A phenylalanine, its aromatic ring set on a helix among many polar and charged side chains, is the most distinctive residue of this site on a tetratricopeptide repeat protein from Acinetobacter. The binder is an antibody Fv. Every structure and every verdict on binding here comes from computation, and none from measurement.

The target, which may be one domain of the protein, is: ITLVQLDQSEKAVQVYDELISQFKDSKIEEIQGILAKAYFNNGVALGDLDQSEKAVQVYAEFISQFKDSKNEEIQDAITRATKKIARNKL

The starting Fv is: VH: QVQLVQSGAEVKKPGASVKVSCKASGYTFKRYYISWVRQAPGQGLEWMGWIDTKSGQTSYNQKLQGRVTMTTDTSTSTAYMELRSLRSDDTAVYYCARNARREYPWFAYWGQGTLVTVSS VL: DIVMTQSPDSLAVSLGERATINCKSSQSLRSPFYGNDLVTWYQQKPGQPPKLLIYWASVRVSGVPDRFSGSGSGTDFTLTISSLQAEDVAVYYCQSSDDDGTTFGQGTKLEIK

Computed backbone of the complex, before any changes:
Amino acid sequence: ITLVQLDQSEKAVQVYDELISQFKDSKIEEIQGILAKAYFNNGVALGDLDQSEKAVQVYAEFISQFKDSKNEEIQDAITRATKKIARNKL
Amino acid sequence: QVQLVQSGAEVKKPGASVKVSCKASGYTFKRYYISWVRQAPGQGLEWMGWIDTKSGQTSYNQKLQGRVTMTTDTSTSTAYMELRSLRSDDTAVYYCARNARREYPWFAYWGQGTLVTVSS
Amino acid sequence: DIVMTQSPDSLAVSLGERATINCKSSQSLRSPFYGNDLVTWYQQKPGQPPKLLIYWASVRVSGVPDRFSGSGSGTDFTLTISSLQAEDVAVYYCQSSDDDGTTFGQGTKLEIK
């Protein structure tokens, strides 16, 4: 069960921010998968905390970095992140 | 303490409209979505749609598309659901419900329900 | 649209015995990155609004007795009451959601045998 599932969104954001900071420039495929997960789940956690402006930023960075990925799960996550950005623009 | 208080029961004729209110208290209204769920007598739950109380964006059950409008008045922390062109099979208890958490669609808090009876 | 199908439609179980309610979705409910099966269980007693029991398929809401548990993944989910009590007589609903909407199962009526 993820930290988001345990209703610990503040701790989840801290963990994901640290992971992103440490690995954002890595080109290793396994690290890219972990990084994609961190970006997406960070956006979810920030949205849960009503930090919409930060959530939009994180989702936008996620989409920009992974837009050309051939991974199906990442493309699904990009679709969902795009919807989240649209819902939070107001 | 989170509370959702709905308007009272209504009796309507076919072809009319009904607008049910849901006044929220005990939390920051714009932080959470409001969903509407109805239940015909002796039947199961049917989700009608939700409204993002911050942006005003809505998503409706396609089976009700064209007949339902959901709105909010943030100055009074109140959500509204209007159902138009009423038919006898719209007779139901109508509930408003709030998500437990903003990004997750499970409903921890429910209004008391509003009976809407549609009869000729 | 996602269709949620519960079985059985009704169930009679003796006090103290195990009750099992199944819910099957027409599509996988796994969120991206395997983290969340977006399945929720509700209990509804006559004249009352539904009460949230379990979210994310298996996480019990605070205050819900330990005899309630949820399991499953993908398309097949189960609510289990390990030792039925008299106050558990109710209709139980599963629910799924995505970003655009939500769907309830048709309900399962649980009675004392």

Residues are numbered sequentially along each chain, without an antibody numbering scheme. Each variant is built on and compared with the template, the best design so far. The first template is the starting Fv, which cannot be placed on the target with confidence.

What is light-chain Y34L likely to do to predicted binding? Likely diminish it. This change in CDR-L1 trades an aromatic ring and its hydroxyl for a smaller, branched hydrocarbon. Neither design settles into a reliable pose, so there are no contacts to explain the decline. The starting Fv remains the template.

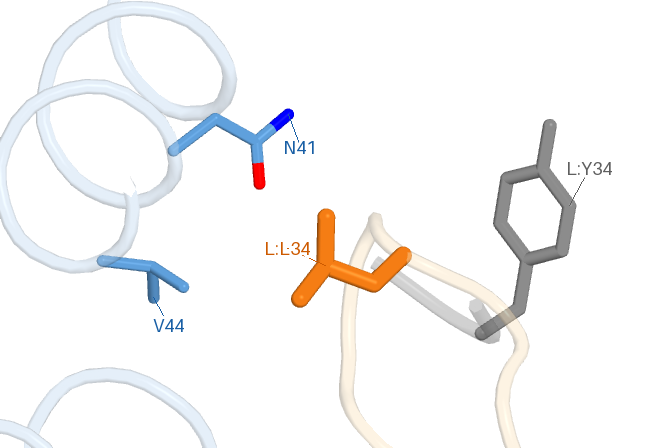
Light-chain Y34L near target N41 and V44, with the old binder laid onto the new pose, the old side chain in gray, the new one in orange and target residues in blue. Only one of the repeated predictions is pictured each time, with dashes for its possible hydrogen bonds; the text follows the consensus of the predictions, so the two can differ.

Are heavy-chain R101L, light-chain S31D and light-chain Y34L together expected to make a better, worse or equivalent binder? A better one, by prediction. Where no pose could be trusted, there is now a defined interface. Light-chain D31 in CDR-L1 forms a salt bridge with target R80, and light-chain L34 rests against target V44. Heavy-chain L101 in CDR-H3 grazes target Q5, L6 and D48.

An acid suits an arginine and a leucine suits a valine, but the changes arrive together and none can claim the gain. Since Y34L alone is unfavorable, any value it has depends on its company. All three are carried into the new template.

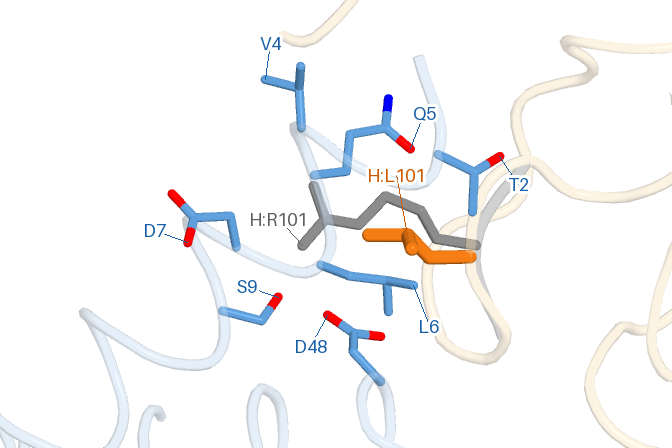
Heavy-chain R101L with target T2, V4, Q5, L6, D7, S9 and D48.

Is the variant with heavy-chain D52E and light-chain Y55P predicted to improve on the template? No, it is a long step backward. In the template, heavy-chain D52 in CDR-H2 only brushes target R87, and light-chain Y55 in the framework only brushes target Q5. The variant has no dependable placement at all. Such light contacts hardly explain the loss. Proline may distort the framework, or the longer acid may fit poorly, and the two cannot be separated.

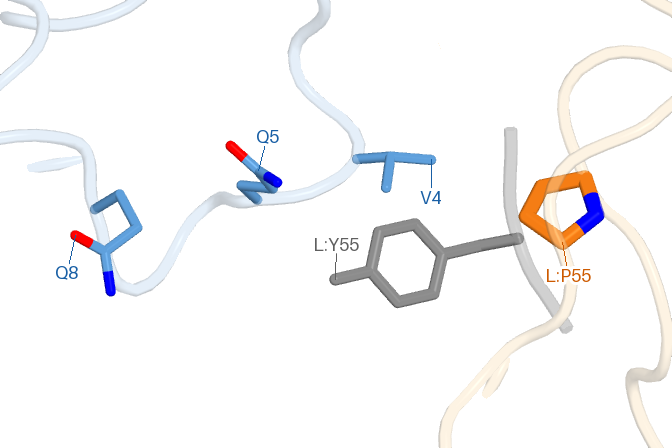
Light-chain Y55P with target V4, Q5 and Q8.

Which direction does predicted binding move with heavy-chain R102N? Downward. In the template, this CDR-H3 arginine makes a salt bridge with target D50, whereas the short, neutral asparagine holds no lasting contact. Salt bridges also disappear between light-chain D99 and target K84 and between light-chain D100 and target R87. The arginine's reach and charge may therefore help seat the whole Fv, and it stays.

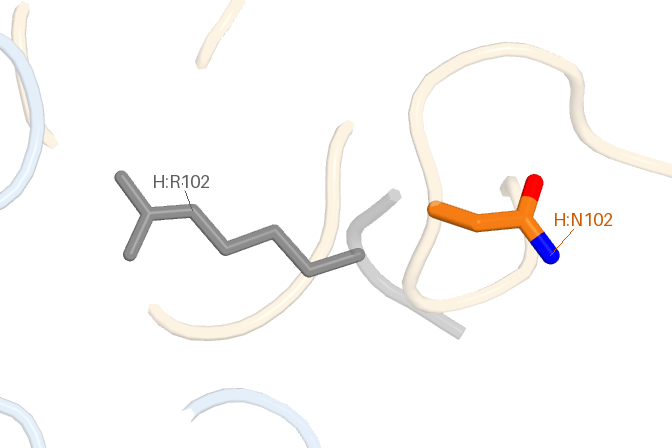
Heavy-chain R102N, with the old binder laid onto the new pose and no target residue close enough to draw.

What are heavy-chain K54T, heavy-chain A100Q and light-chain D99W likely to do to modelled binding? Likely diminish it greatly. In the template, heavy-chain K54 in CDR-H2 pairs with target D50 and hydrogen-bonds to target S52, while heavy-chain A100 in CDR-H3 just reaches target Q5. Light-chain D99 in CDR-L3 forms salt bridges with target R80 and K84 and a backbone hydrogen bond to target R87.

The variant cannot be positioned reliably. Removing complementary charges from both chains is a plausible cause, though the added bulk of tryptophan or glutamine could also matter.

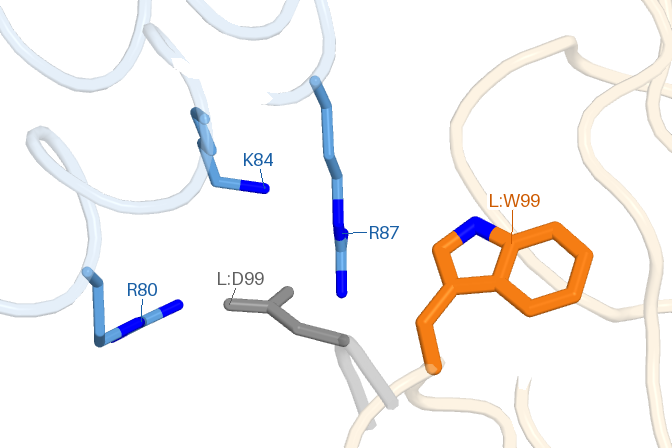
Light-chain D99W with target R80, K84 and R87, the variant laid onto the earlier design's pose.

How does heavy-chain R102T rate: better, worse or equivalent? Worse, as modelled. Threonine gives up the salt bridge with target D50 and makes only a glancing contact with target D48. Its neighbors find new partners, heavy-chain E103 lying against target K84 and heavy-chain Y104 hydrogen-bonding to target R80, but these apparently do not compensate. Like asparagine, threonine lacks both the length and the charge of arginine.

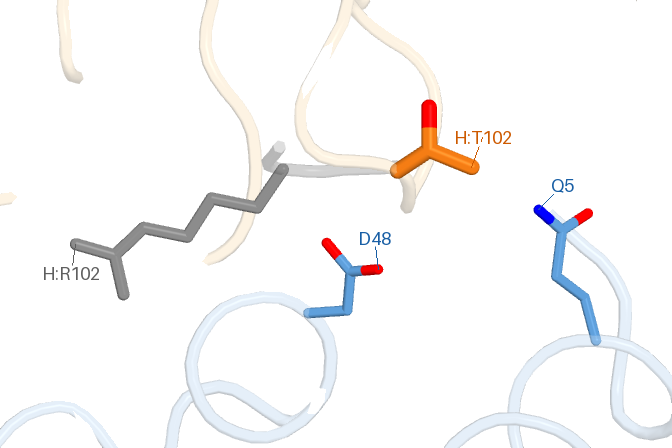
Heavy-chain R102T with target Q5 and D48, the old binder laid onto the new pose.

Should heavy-chain R102Y, E103G and Y109H together be expected to improve on the template? No, they are a large step backward. All lie in CDR-H3, where heavy-chain R102 pairs with target D50, heavy-chain E103 pairs with target K84, and heavy-chain Y109 has no consistent partner. No credible pose survives. The loop loses both charged side chains, and glycine may also loosen it, but the blame cannot be pinned on a single change.

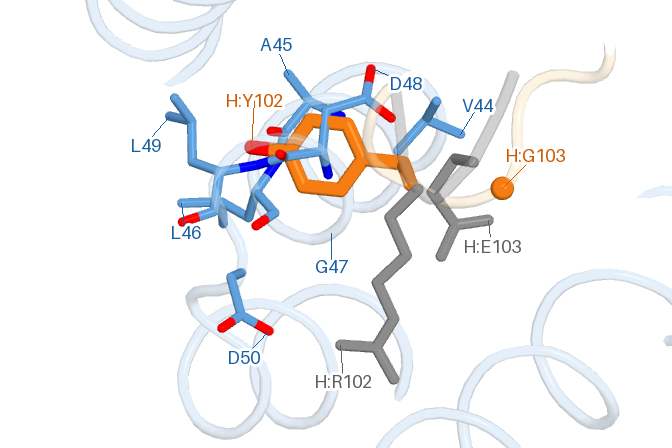
Heavy-chain R102Y and E103G with target V44 through D50, the variant laid onto the earlier design's pose.

Which way does computed binding go with light-chain D31S? Sharply downward. Restoring the original serine removes the salt bridge with target R80, and the pose becomes uncertain. Serine can hydrogen-bond, but it offers arginine no opposite charge. Because this change is made alone, it shows that the template depends on light-chain D31, probably as an anchor for CDR-L1.

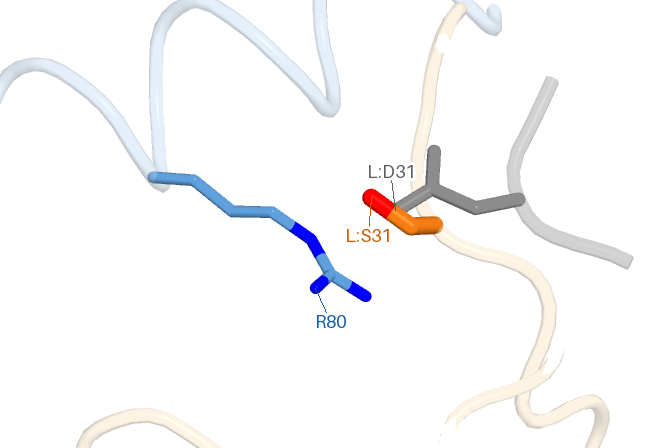
Light-chain D31S with target R80.

What is the likely effect of heavy-chain L101F with light-chain F33R and Y55D? Binding is predicted to be much weaker. In the template, light-chain F33 in CDR-L1 nestles among target A36, K37, F40, E73, I74 and A77, with a backbone hydrogen bond to target N41. Heavy-chain L101 lightly meets target Q5, L6 and D48, and light-chain Y55 skims target Q5.

The variant finds no convincing position. Putting a charged arginine into a largely hydrophobic pocket is the most obvious suspect, although the other changes may contribute.

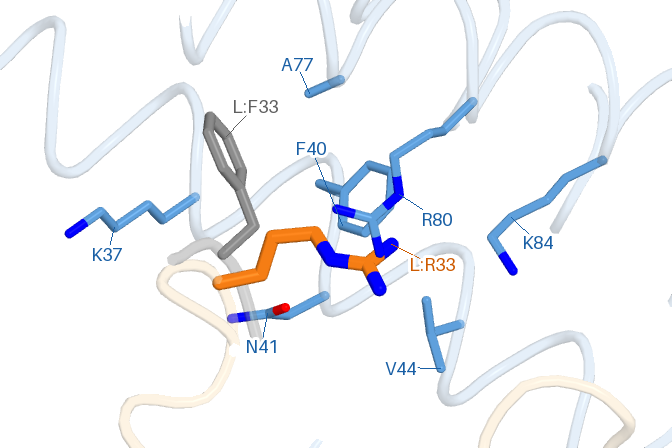
Light-chain F33R with target K37, F40, N41, V44, A77, R80 and K84, the variant laid onto the earlier design's pose.

Is heavy-chain R102Y on its own modelled as a better, worse or equivalent binder? The prediction is a worse one. Tyrosine hydrogen-bonds to target K83 in place of the salt bridge with target D50, and the pose shifts. Heavy-chain R31 now pairs with target D50, heavy-chain Y33 leans on target R87, and heavy-chain K54 hydrogen-bonds to that residue's backbone. Meanwhile heavy-chain S55 leaves target L90, and light-chain D99 loses its salt bridges with target R80 and K84.

Small polar residues and a large aromatic one all fall short at this position, which suggests that size alone cannot replace arginine's charge and hydrogen-bonding reach.

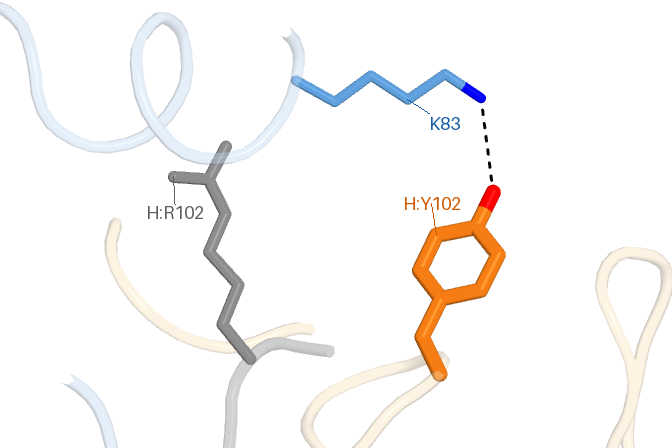
Heavy-chain R102Y with target K83, the old binder laid onto the new pose.

Is the heavy-chain Q57V variant predicted to be an improvement on the template? Yes, an improvement. The CDR-H2 glutamine lies against target L90, while the valine has no persistent contact, so the position's own contacts do not explain the gain.

Elsewhere, heavy-chain Y33 settles against target R87, heavy-chain E103 against target V44, and heavy-chain A100 makes a backbone hydrogen bond to target T2. The salt bridge between light-chain D100 and target R87 is lost. The smaller side chain may let the heavy chain seat differently. Q57V joins the template.

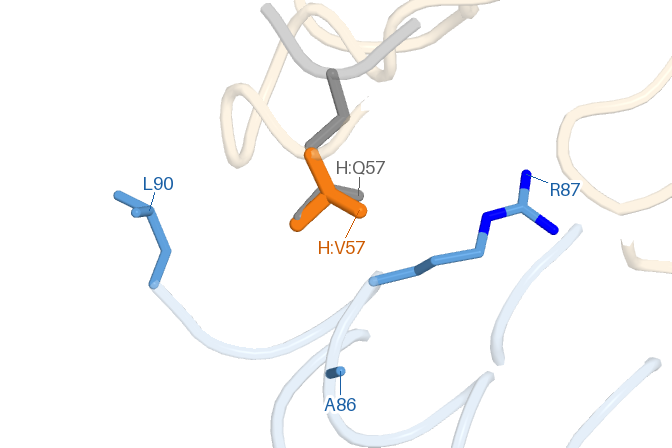
Heavy-chain Q57V with target A86, R87 and L90.

Where does predicted binding move with heavy-chain T53P, heavy-chain S55N and light-chain P32S? Downward. In CDR-H2, position 53 has no stable target contact either way, while heavy-chain N55 hydrogen-bonds to the backbone of target R87, where serine only brushes R87 and L90. In CDR-L1, proline's packing against target E73 gives way to serine's faint contact with K37 and E73.

Heavy-chain R31, W50 and R98 gain contacts with target L6, R87 and T2, respectively, while heavy-chain Y33, A100 and L101 lose theirs with target R87, T2 and L6. This exchange does not clearly account for the decline. Adding one proline and removing another may reshape both loops.

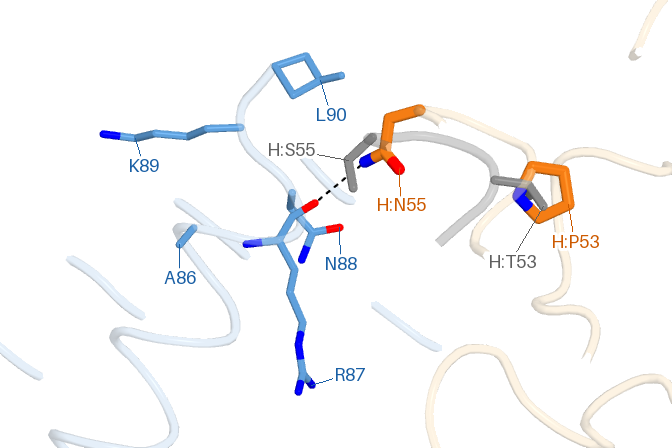
Heavy-chain S55N and T53P with target A86, R87, N88, K89 and L90.

What are heavy-chain Y33R, heavy-chain L101Y and light-chain D100Y likely to do to computed binding? Likely reduce it by a wide margin. In CDR-H1, a tyrosine resting on target R87 becomes an arginine, bringing like charges close together. Heavy-chain Y101 keeps leucine's packing with target L6 but not with Q5. Light-chain Y100 in CDR-L3 merely lies against target K83, where aspartate forms a salt bridge.

Heavy-chain E103 loses a backbone hydrogen bond to target D48, heavy-chain Y104 comes away from that residue, and light-chain L34 leaves target V44. Heavy-chain K54 gains packing with target L90 and heavy-chain R102 a salt bridge with target D50, evidently not enough. A poorer charge match to the basic helix is a reasonable explanation, though no change is isolated.

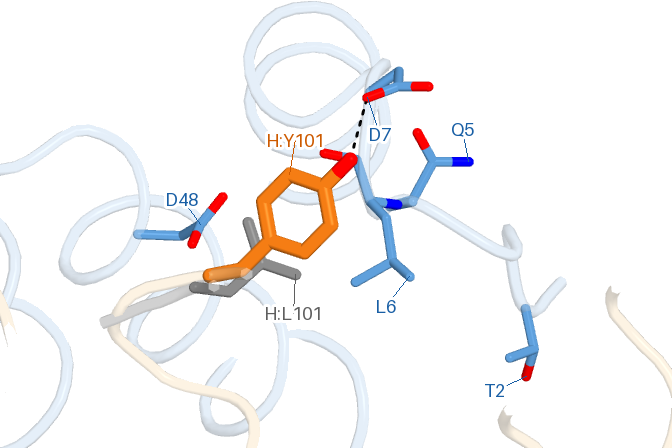
Heavy-chain L101Y with target T2, Q5, L6, D7 and D48.

Are heavy-chain K54T, heavy-chain Y104N and light-chain L34Y expected to give a better, worse or equivalent binder? A far worse one, by computation. In the template, heavy-chain K54 engages target D50 and S52, heavy-chain Y104 in CDR-H3 covers target V44 and D48, and light-chain L34 sits against target N41 and V44. The variant has no trustworthy pose. Losing the lysine's charge while altering both side chains around target V44 may be too much at once. Both variants containing K54T fare badly, but each carries other changes.

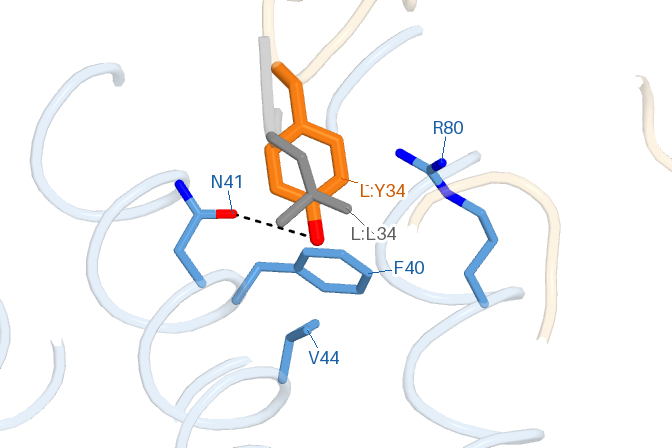
Light-chain L34Y with target F40, N41, V44 and R80.

Is the variant with heavy-chain Y104S and light-chain L38R predicted to beat the template? Yes, it is an improvement. Serine gives up tyrosine's packing against target V44 and D48, keeping only a slight touch on D48. Light-chain position 38 in CDR-L1 makes no steady contact as leucine or as arginine.

The gains lie elsewhere. Heavy-chain L101 rests on target D48, heavy-chain R102 hydrogen-bonds to target N88, and light-chain V61 meets target I1. Heavy-chain A100 loses its backbone hydrogen bond to target T2, and light-chain W56 leaves target Q5. Removing the ring may let CDR-H3 settle differently, but the arginine could equally act indirectly. Both changes are kept.

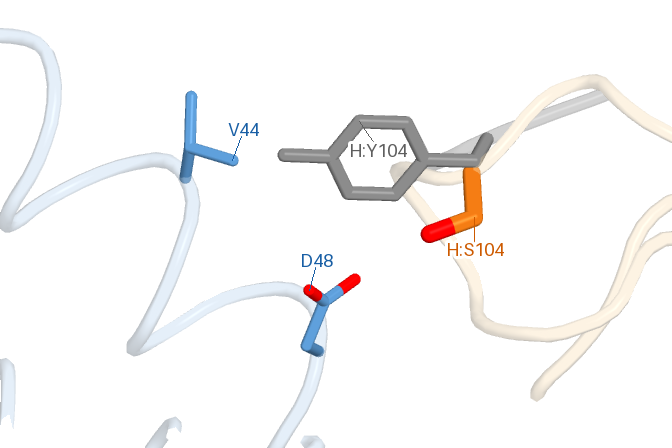
Heavy-chain Y104S with target V44 and D48.

This variant is the best design overall, carrying heavy-chain Q57V, R101L and Y104S and light-chain S31D, Y34L and L38R. It is predicted to bind far better than the starting Fv, with moderate confidence in the modelled interface.

Its sequence is: VH: QVQLVQSGAEVKKPGASVKVSCKASGYTFKRYYISWVRQAPGQGLEWMGWIDTKSGVTSYNQKLQGRVTMTTDTSTSTAYMELRSLRSDDTAVYYCARNALRESPWFAYWGQGTLVTVSS VL: DIVMTQSPDSLAVSLGERATINCKSSQSLRDPFLGNDRVTWYQQKPGQPPKLLIYWASVRVSGVPDRFSGSGSGTDFTLTISSLQAEDVAVYYCQSSDDDGTTFGQGTKLEIK

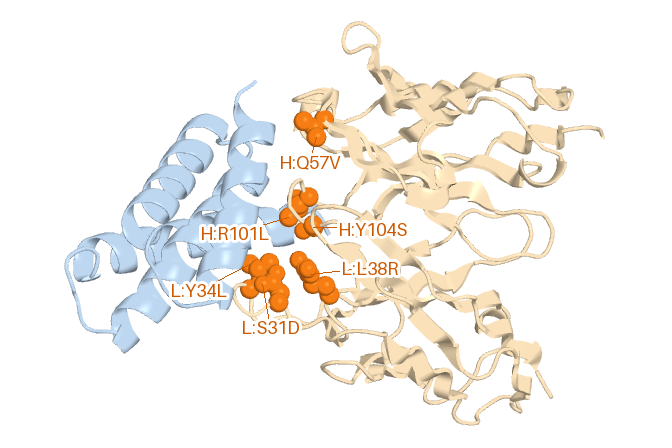
The whole final complex, with the target in pale blue, the binder in pale orange and the side chains that differ from the start as orange spheres.

The predictions favor a binder that meets the target's basic helix with acids. Light-chain D31 pairs with target R80 and has the clearest individual support. Light-chain D99 pairs with target R80 and K84, light-chain D100 with target K83, and heavy-chain E103 with target K84. Nearby, the pocket around target F40, F62, I74 and A77 holds the aromatic ring of light-chain F33, flanked by light-chain P32 on target E73 and L34 on target N41.

Around target D48, D50 and S52, the models favor long, basic hydrogen-bond donors. Heavy-chain R102 outperforms every replacement tried, and in the final pose it bonds to target D48, N88 and the backbone of R87 rather than pairing with D50. Heavy-chain K54 reaches target S52, and heavy-chain R31 the backbone of target D48. Compact side chains complete the fit: heavy-chain L101 against target Q5, L6 and D48, heavy-chain V57 against target R87, and serine at heavy-chain 104, where a ring appears unnecessary.

The predictions argue against neutralizing light-chain D31 or heavy-chain R102. Less certainly, since those changes come in groups, they discourage stripping the other paired charges, putting a charge in the F40 pocket, placing arginine at heavy-chain 33 beside target R87, and introducing proline at heavy-chain 53 or light-chain 55.